User: The target is an HMA2 domain-containing protein from Treponema sp., and the sequence here may be one domain of it. The binder is an 82-residue minibinder. Both chains are numbered sequentially.
Target: MIITSFIPGRVRLRAKIFTDAELYVRAESIFKNSFGNAIKNYEYNPLNGSILIEYDSTKIPLENLMLRQDFFKKLNYQAEHFSAKNRDVIVTMLDELEKLLKEL
Starting binder: SLKALKSFFARLLISYVIALAEGPKESREEFKAYLEGQDPENFDFEKAVKKAEELGLKNTRAYRLLKAQYEFYKKEAAKEAQ

Folding the sequences together gives this model.
């Protein structure tokens, strides 16, 4: 994952996994279902896997996300090394992410 | 990489601390100026924790989160040294 811009309440990031349409749709569903009340604007560019998010900083459950940083570290590692070889691992990790975020 | 993840959470935390604006006016304004002066790509959580302590902000949610981040990355650094 690459952060291409980040200021308070606005982030743009890019990842290879977001150029895979099926993985992106899954990730988008999880993200919007979990953080929809915090999102002010959401834009996606499928050509380069770029996402722009504008959000209310006070509505992010940051304490709970920080408790799960080990998981996010592992997911980010797999996403940075995304290929046909680890795609099934990433699918499984997205299912785990959905479960994790519903427990928040 | 771990650096990218660290920077991401540092930026989220800085944004969160500024938005909550906790503590006495003088202290929170000085802490906000401190945080805005930091490089998020090379954010030093230990120094940030000490700065919050110097400003009398130990009883804030922001302080608790900063300290938790410091402890997390301290443990991660120890794992990589093994």
Which part of the target does the binder cover?

Model: A mostly greasy surface with a charged and polar rim. Target Phe6, Pro8, Tyr55, Leu62, Leu65 and Met66 supply much of the grease; target Glu63, Gln69, Asp70, Lys73, Asn76 and Glu80 supply the polar groups. The binder's first helix lies over most of this, and its fourth helix adds contacts around target Glu63, Gln69 and Lys73. Structures and effects alike are computed, not measured: each reported effect rests on how a prediction model scores the interface.

User: Start with F9L and R11F, both on the first helix. In which direction is the pair predicted to push binding?

Model: Downward, so the starting design remains the incumbent. There, Phe9 packs against target Leu62, Leu65, Met66 and Gln69, while Arg11 lies on target Phe6 and hydrogen-bonds to its backbone. The variant's pose is too uncertain to read new contacts. One likely factor is that phenylalanine at 11 has no polar group to replace arginine's hydrogen bond, but the two replacements aren't separated.

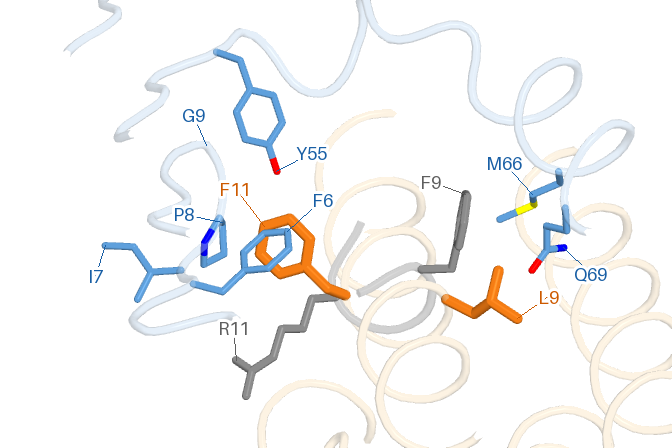
Close-up of F9L and R11F laid onto the earlier design's pose, with the old side chains gray, the new ones orange and target residues, including Phe6, Met66 and Gln69, blue. These views use one predicted model apiece and draw its polar contacts as dashes; some don't hold up in repeat predictions, and the text doesn't count them.

User: Now A10H and L20Q, also on the first helix. Is this variant a stronger or weaker predicted binder than the incumbent?

Model: Weaker, by prediction, and the incumbent stays. Neither Ala10 nor Leu20 has a steady contact with the target, and the variant's placement is unreliable. The contacts therefore don't explain the loss.

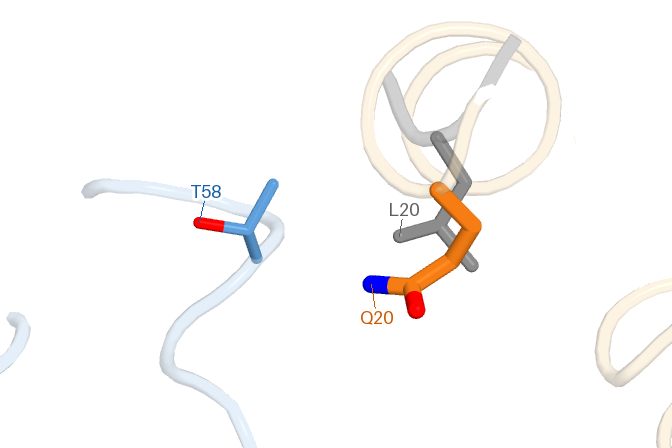
Close-up of L20Q laid onto the earlier design's pose, with target Thr58.

User: True or false: F9N on the first helix, with L65M on the fourth, would boost the predicted affinity?

Model: False; predicted affinity drops a long way, and neither replacement is kept. The incumbent's Phe9 covers target Leu62, Leu65, Met66 and Gln69, and binder Leu65 packs on target Glu63 and Met66. What replaces those contacts can't be read with confidence. Asparagine is small and polar, probably a poor match for the greasy patch under position 9, though L65M may contribute.

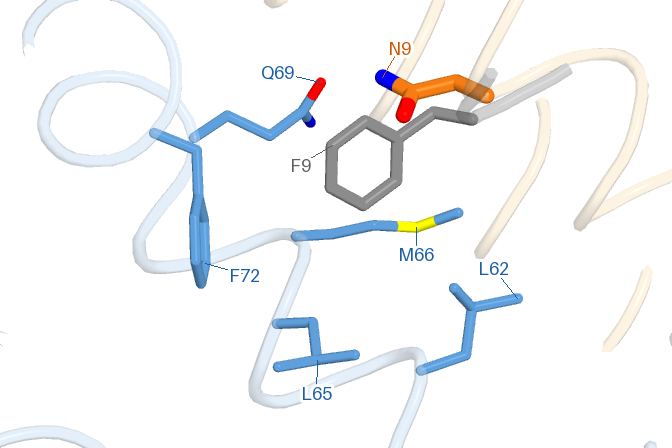
Close-up of F9N laid onto the earlier design's pose, with target Leu62, Leu65, Met66, Gln69 and Phe72.

User: Would L5Y on the first helix and R64Y on the fourth disrupt predicted binding?

Model: Yes, binding is predicted to weaken, so the incumbent holds. Its Leu5 packs on target Phe72 and Lys73, and its Arg64 forms a salt bridge with target Glu63. The model doesn't settle on a trustworthy pose for the variant. Tyrosine carries no positive charge, so losing the salt bridge at 64 is a plausible cause, but L5Y can't be ruled out.

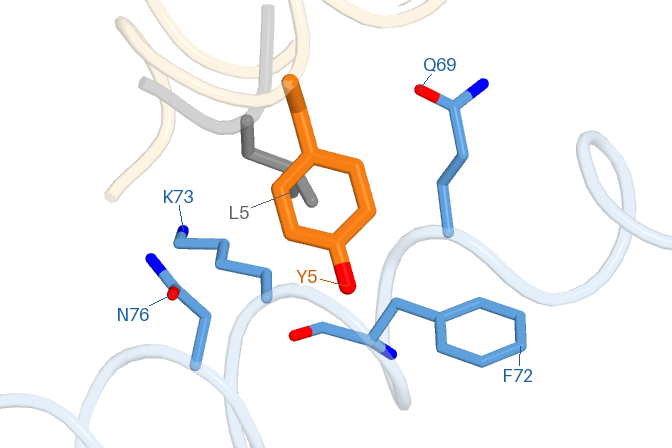
Close-up of L5Y laid onto the earlier design's pose, with target Gln69, Phe72, Lys73 and Asn76.

User: Take S1E at the start of the chain, F9E on the first helix and F72M on the fourth. Which way is predicted binding pushed?

Model: Sharply downward, and all three are dropped. In the incumbent, Ser1 hydrogen-bonds through its backbone to target Asn76 and Glu80, Phe9 covers the greasy patch, and binder Phe72 packs on target Gln69. The new contacts remain unresolved. A negative charge at position 9 probably suits target Leu62, Leu65 and Met66 badly, but the round can't apportion the loss.

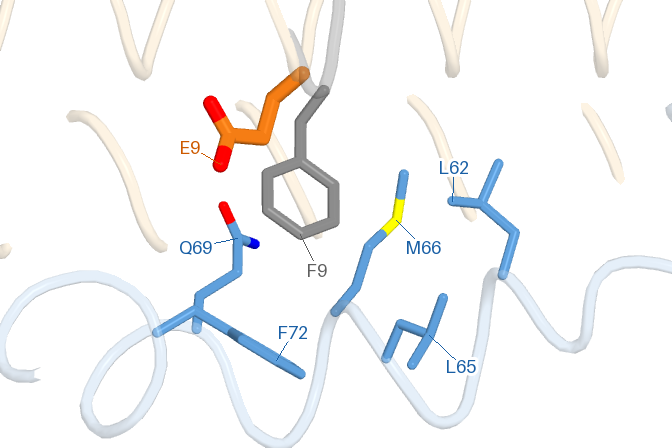
Close-up of F9E laid onto the earlier design's pose, with target Leu62, Leu65, Met66, Gln69 and Phe72.

User: And S1N with F72G: a stronger or weaker predicted binder than the incumbent?

Model: Much weaker, according to the model, so the incumbent is unchanged. Its binder Phe72 packs on target Gln69, and its Ser1 uses backbone hydrogen bonds to reach target Asn76 and Glu80. No dependable pose shows what follows. Glycine has no side chain to cover target Gln69, which may account for part of the loss; the share due to S1N is unknown.

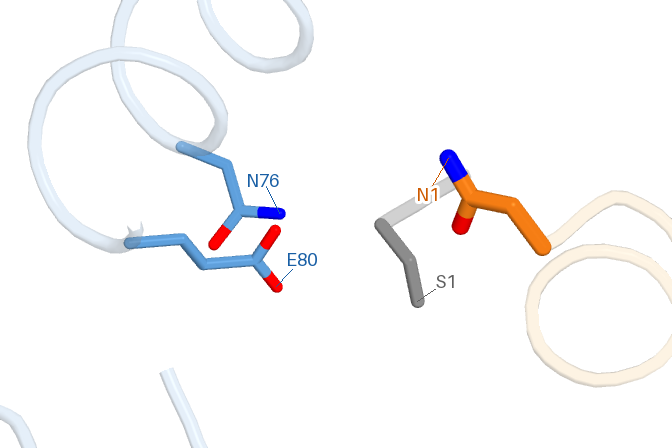
Close-up of S1N laid onto the earlier design's pose, with target Asn76 and Glu80.

User: True or false: L5M on the first helix, together with E76D on the fourth, would raise predicted affinity?

Model: False; predicted affinity stays about level, and the incumbent is retained. Leu5 packs on target Phe72 and Lys73, whereas Met5 packs on target Lys73 and Asn76. Glu76 packs on target Lys73 and forms a salt bridge with it, close to like-charged target Asp70; Asp76 keeps only the salt bridge. The preserved negative charge probably helps binding hold steady.

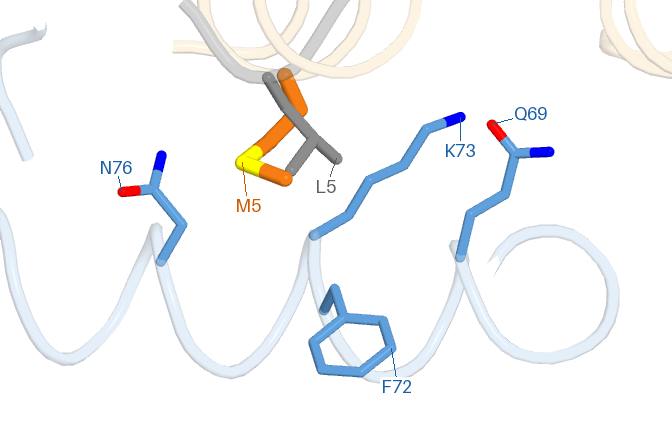
Close-up of L5M, with target Gln69, Phe72, Lys73 and Asn76.

User: Would F9W and R11N, two replacements on the first helix, disrupt predicted binding?

Model: No, they are predicted to strengthen it, and both carry forward in a new incumbent. Trp9 keeps Phe9's contacts with target Leu62, Leu65, Met66 and Gln69 and adds target Phe72. Asn11 still packs on target Phe6, adds Val11, and hydrogen-bonds to the backbone of target Arg10 instead of Phe6. Nearby, Phe8 gives up target Ile3 and Phe6 but gains Leu13; Leu12 leaves target Phe6, while Ile14 and Pro40 now reach it. Tryptophan's larger aromatic surface probably suits the patch, though R11N shares the result.

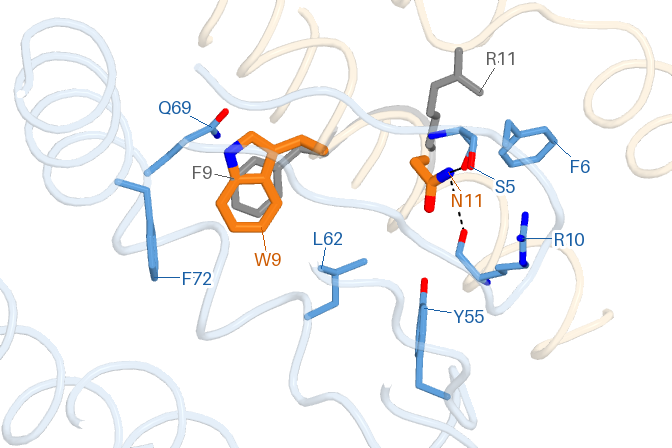
Close-up of F9W and R11N, with target residues including Phe6, Arg10, Leu62, Gln69 and Phe72.

User: Next, L5F and F8Y on the first helix with E76L on the fourth. In which direction is predicted binding pushed?

Model: Strongly downward, so the Trp9/Asn11 design stays the incumbent. In it, Leu5 packs on target Lys73, Phe8 on target Thr4 and Leu13, and Glu76 makes its salt bridge with target Lys73. The replacements have no firm modelled contacts. Uncharged leucine can't keep the salt bridge, a likely cost, but the three effects are tangled together.

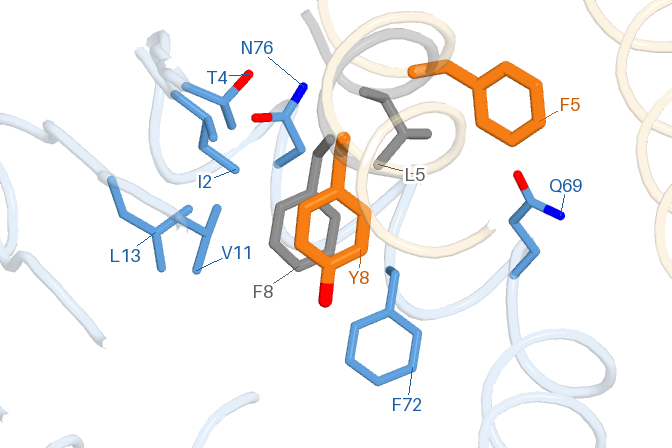
Close-up of L5F and F8Y laid onto the earlier design's pose, with target residues including Thr4, Leu13, Gln69, Phe72 and Asn76.

User: Consider L12M and I14Y on the first helix, plus F72Q on the fourth. Stronger or weaker than the incumbent, by prediction?

Model: Far weaker, and none is adopted. The incumbent packs Leu12 on target Tyr55 and Leu62, Ile14 on target Phe6, and binder Phe72 on target Gln69. The variant's own interface is too uncertain to describe. Glutamine lacks phenylalanine's aromatic surface, which may matter at 72, but no replacement is isolated here.

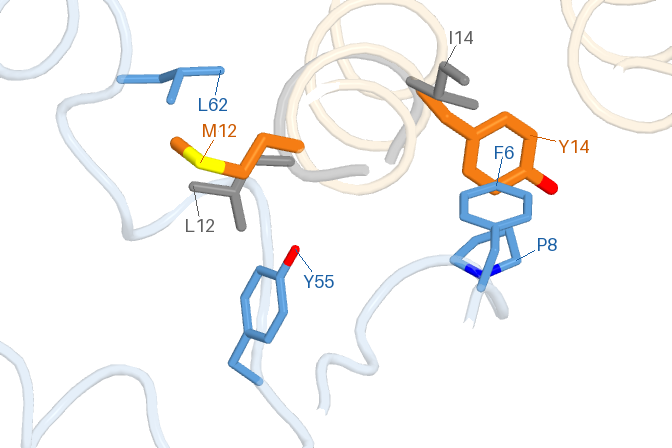
Close-up of L12M and I14Y laid onto the earlier design's pose, with target Phe6, Pro8, Tyr55 and Leu62.

User: True or false: W9Y, Y16R and R64K together would boost predicted affinity?

Model: False; predicted affinity falls heavily, and the incumbent remains. Its Trp9 covers target Leu62, Leu65, Met66, Gln69 and Phe72, its Tyr16 packs on target Leu62, and its Arg64 pairs with target Glu63. The model offers no clear view of the substitutes. Arginine at 16 probably places an unwelcome charge beside greasy target Leu62, though the other two may also cost binding.

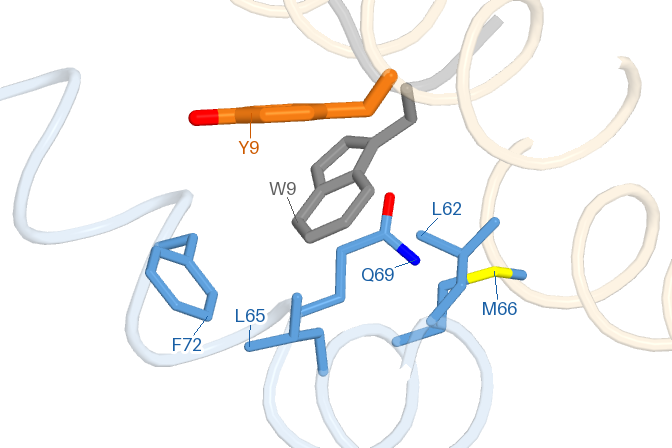
Close-up of W9Y laid onto the earlier design's pose, with target Leu62, Leu65, Met66, Gln69 and Phe72.

User: Would L5F on the first helix and K51V on the third disrupt predicted binding?

Model: No, predicted binding improves, and both join the incumbent. Leu5 packs on target Lys73 alone; Phe5 reaches target Gln69, Phe72, Lys73 and Asn76. Position 51 has no steady target contact before or after. Ser1 loses its backbone hydrogen bond to target Asn76, and Lys79 no longer sits near like-charged target Lys73. Phenylalanine's larger surface is the likelier source of the gain, but K51V isn't excluded.

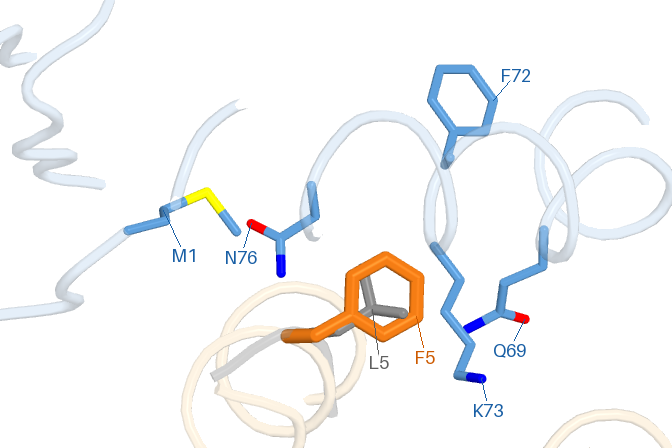
Close-up of L5F, with target Met1, Gln69, Phe72, Lys73 and Asn76.

User: Now S1E, Y16F and F72W. Which way is predicted binding pushed?

Model: Well downward, so the incumbent keeps its place. Ser1's backbone hydrogen bond to target Glu80 gives way to Glu1 packing on target Tyr77 and His81 and hydrogen-bonding to His81. Phe16 keeps Tyr16's packing on target Leu62. Trp72 retains target Gln69 but exchanges Asp70 for Lys73. Phe8 loses target Val11 and Leu13, and Arg64 loses its salt bridge with target Glu63. Glu1 also lies near target Glu80, where repulsion between like charges may hurt.

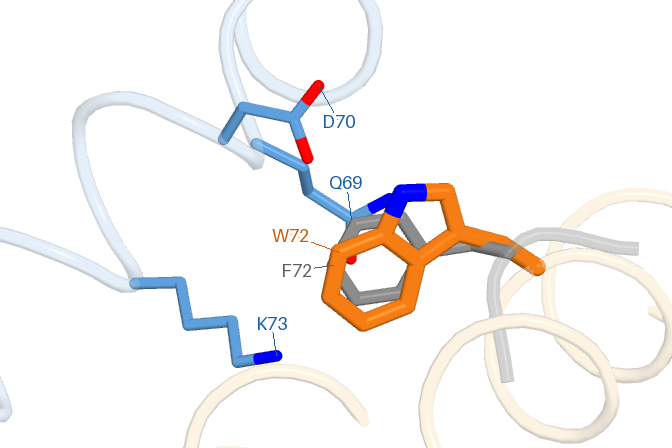
Close-up of F72W, with target Gln69, Asp70 and Lys73.

User: How about A68L and Q69M on the fourth helix: a stronger or weaker predicted binder than the incumbent?

Model: Much weaker, by prediction, and both are discarded. Binder Gln69 packs on target Met66 and hydrogen-bonds to target Gln69, while Ala68 only grazes target Met66. The new side chains have no reliable modelled contacts. Methionine is a poor stand-in for glutamine's hydrogen bonding, a possible reason, though the bulkier Leu68 may matter too.

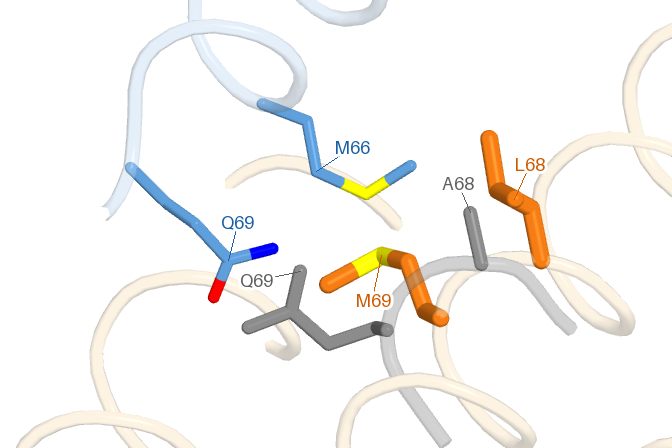
Close-up of A68L and Q69M, with target Met66 and Gln69.

User: True or false: F5M on the first helix and R61K on the fourth would raise predicted affinity?

Model: False; predicted affinity goes down, and Phe5 and Arg61 stay. Met5 keeps target Phe72, Lys73 and Asn76 but loses Gln69. Lys61 preserves Arg61's salt bridge with target Glu63. Ser15 gains a hydrogen bond to target Tyr55, while Phe8 loses target Val11. Methionine's lack of an aromatic ring is a reasonable suspect, since the charge pairing at 61 survives.

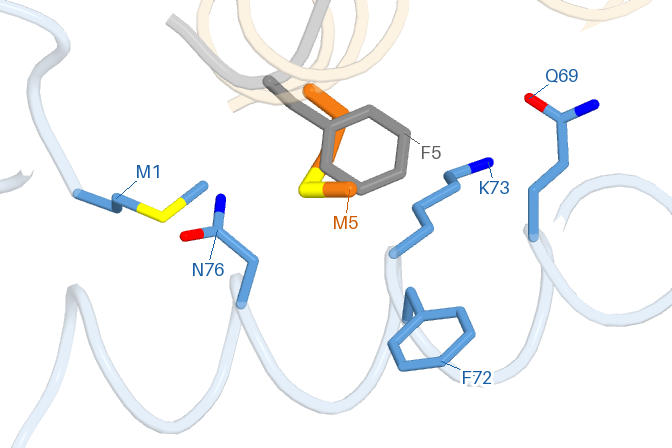
Close-up of F5M, with target Met1, Gln69, Phe72, Lys73 and Asn76.

User: Would Q38E in a loop and Y73F on the fourth helix disrupt predicted binding?

Model: No, it is predicted to get stronger, and both replacements carry forward. Yet Tyr73's hydrogen bond to target Gln69 disappears, leaving Phe73 with only a marginal touch there. Position 38 has no steady target contact in either version. Ser15 gains a backbone hydrogen bond to target Ser57, while Phe5 loses target Gln69 and Phe8 loses Met1. These mixed changes don't clearly explain the improvement.

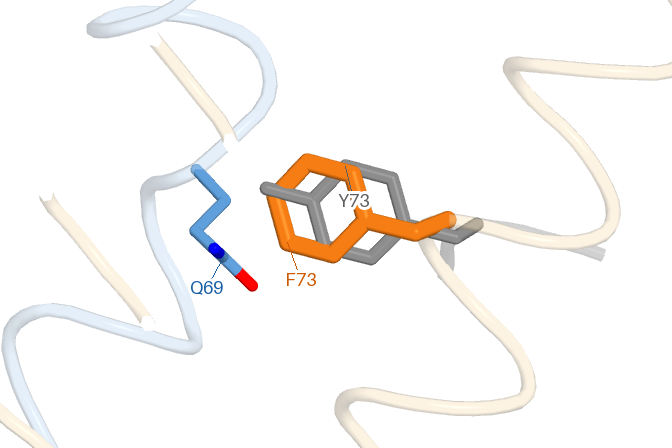
Close-up of Y73F, with target Gln69.

User: Then A4S on the first helix, S27A on the second and K47E on the third. In which direction is predicted binding pushed?

Model: Upward, and all three enter the incumbent. Ala4 scarcely meets target Glu80, whereas Ser4 hydrogen-bonds to it. Positions 27 and 47 have no steady target contact before or after. Asn11 packs on target Val11 and Ile18 on target Pro8, while Ser15 loses its backbone hydrogen bond to target Ser57. Serine's hydroxyl, absent from alanine, probably helps, but the other two replacements can't be dismissed.

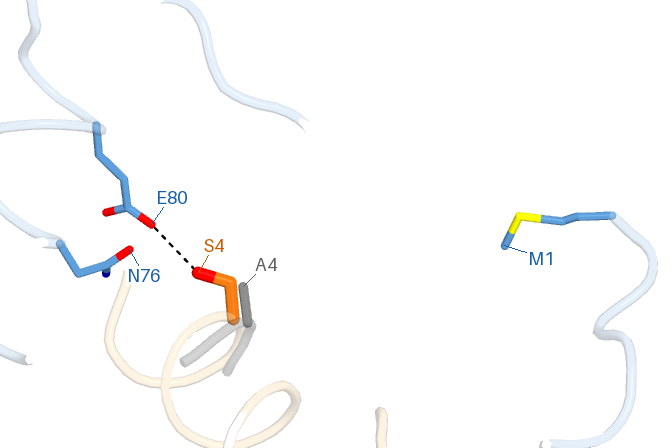
Close-up of A4S, with target Met1, Asn76 and Glu80.

User: Which design comes out best overall?

Model: This latest incumbent. It is predicted to bind far more strongly than the starting design, and its modelled interface is confident. It carries A4S, L5F, F9W, R11N, S27A, Q38E, K47E, K51V and Y73F.
Final binder: SLKSFKSFWANLLISYVIALAEGPKEAREEFKAYLEGEDPENFDFEEAVKVAEELGLKNTRAYRLLKAQYEFFKKEAAKEAQ

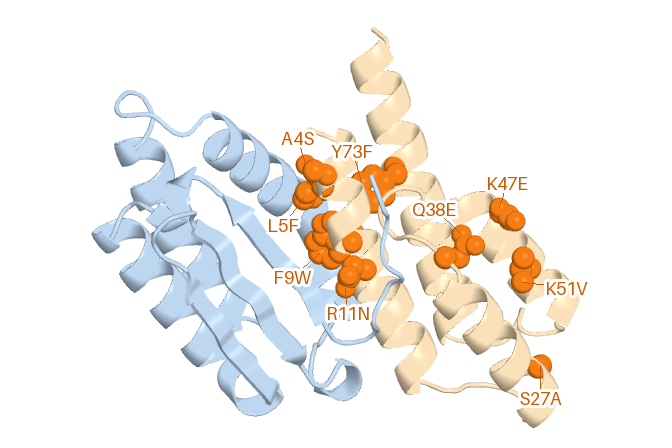
The whole final complex, with the target pale blue, the binder pale orange and side chains that differ from the start shown as orange spheres.

User: So what does this target want from a binder?

Model: The predictions favor a greasy first helix with a large aromatic at position 9, over target Leu62, Leu65, Met66 and Phe72. Tryptophan is in the improved design; leucine, asparagine, glutamate and tyrosine all appear in weaker ones, though always with other replacements. Position 5 appears to favor phenylalanine near target Phe72, Lys73 and Asn76. It also appears in one failed combination, so its surroundings matter.

Leu12, Leu13, Ile14 and Tyr16 continue the greasy contact; a charge at 16 looks risky. At 11, asparagine combines packing with a hydrogen bond to the target's backbone. At 4, a small hydroxyl side chain can meet target Glu80, while an acid at position 1 looks unwise nearby.

On the fourth helix, the predictions favor keeping Arg64 opposite target Glu63, an acid at 76 opposite target Lys73, Gln69 for its hydrogen bond, and Phe72. Every replacement tried at 72 belongs to a much weaker combination, but none is tested alone. Gains that arrive with changes away from the interface deserve the same caution: the contacts can suggest a cause, not prove it.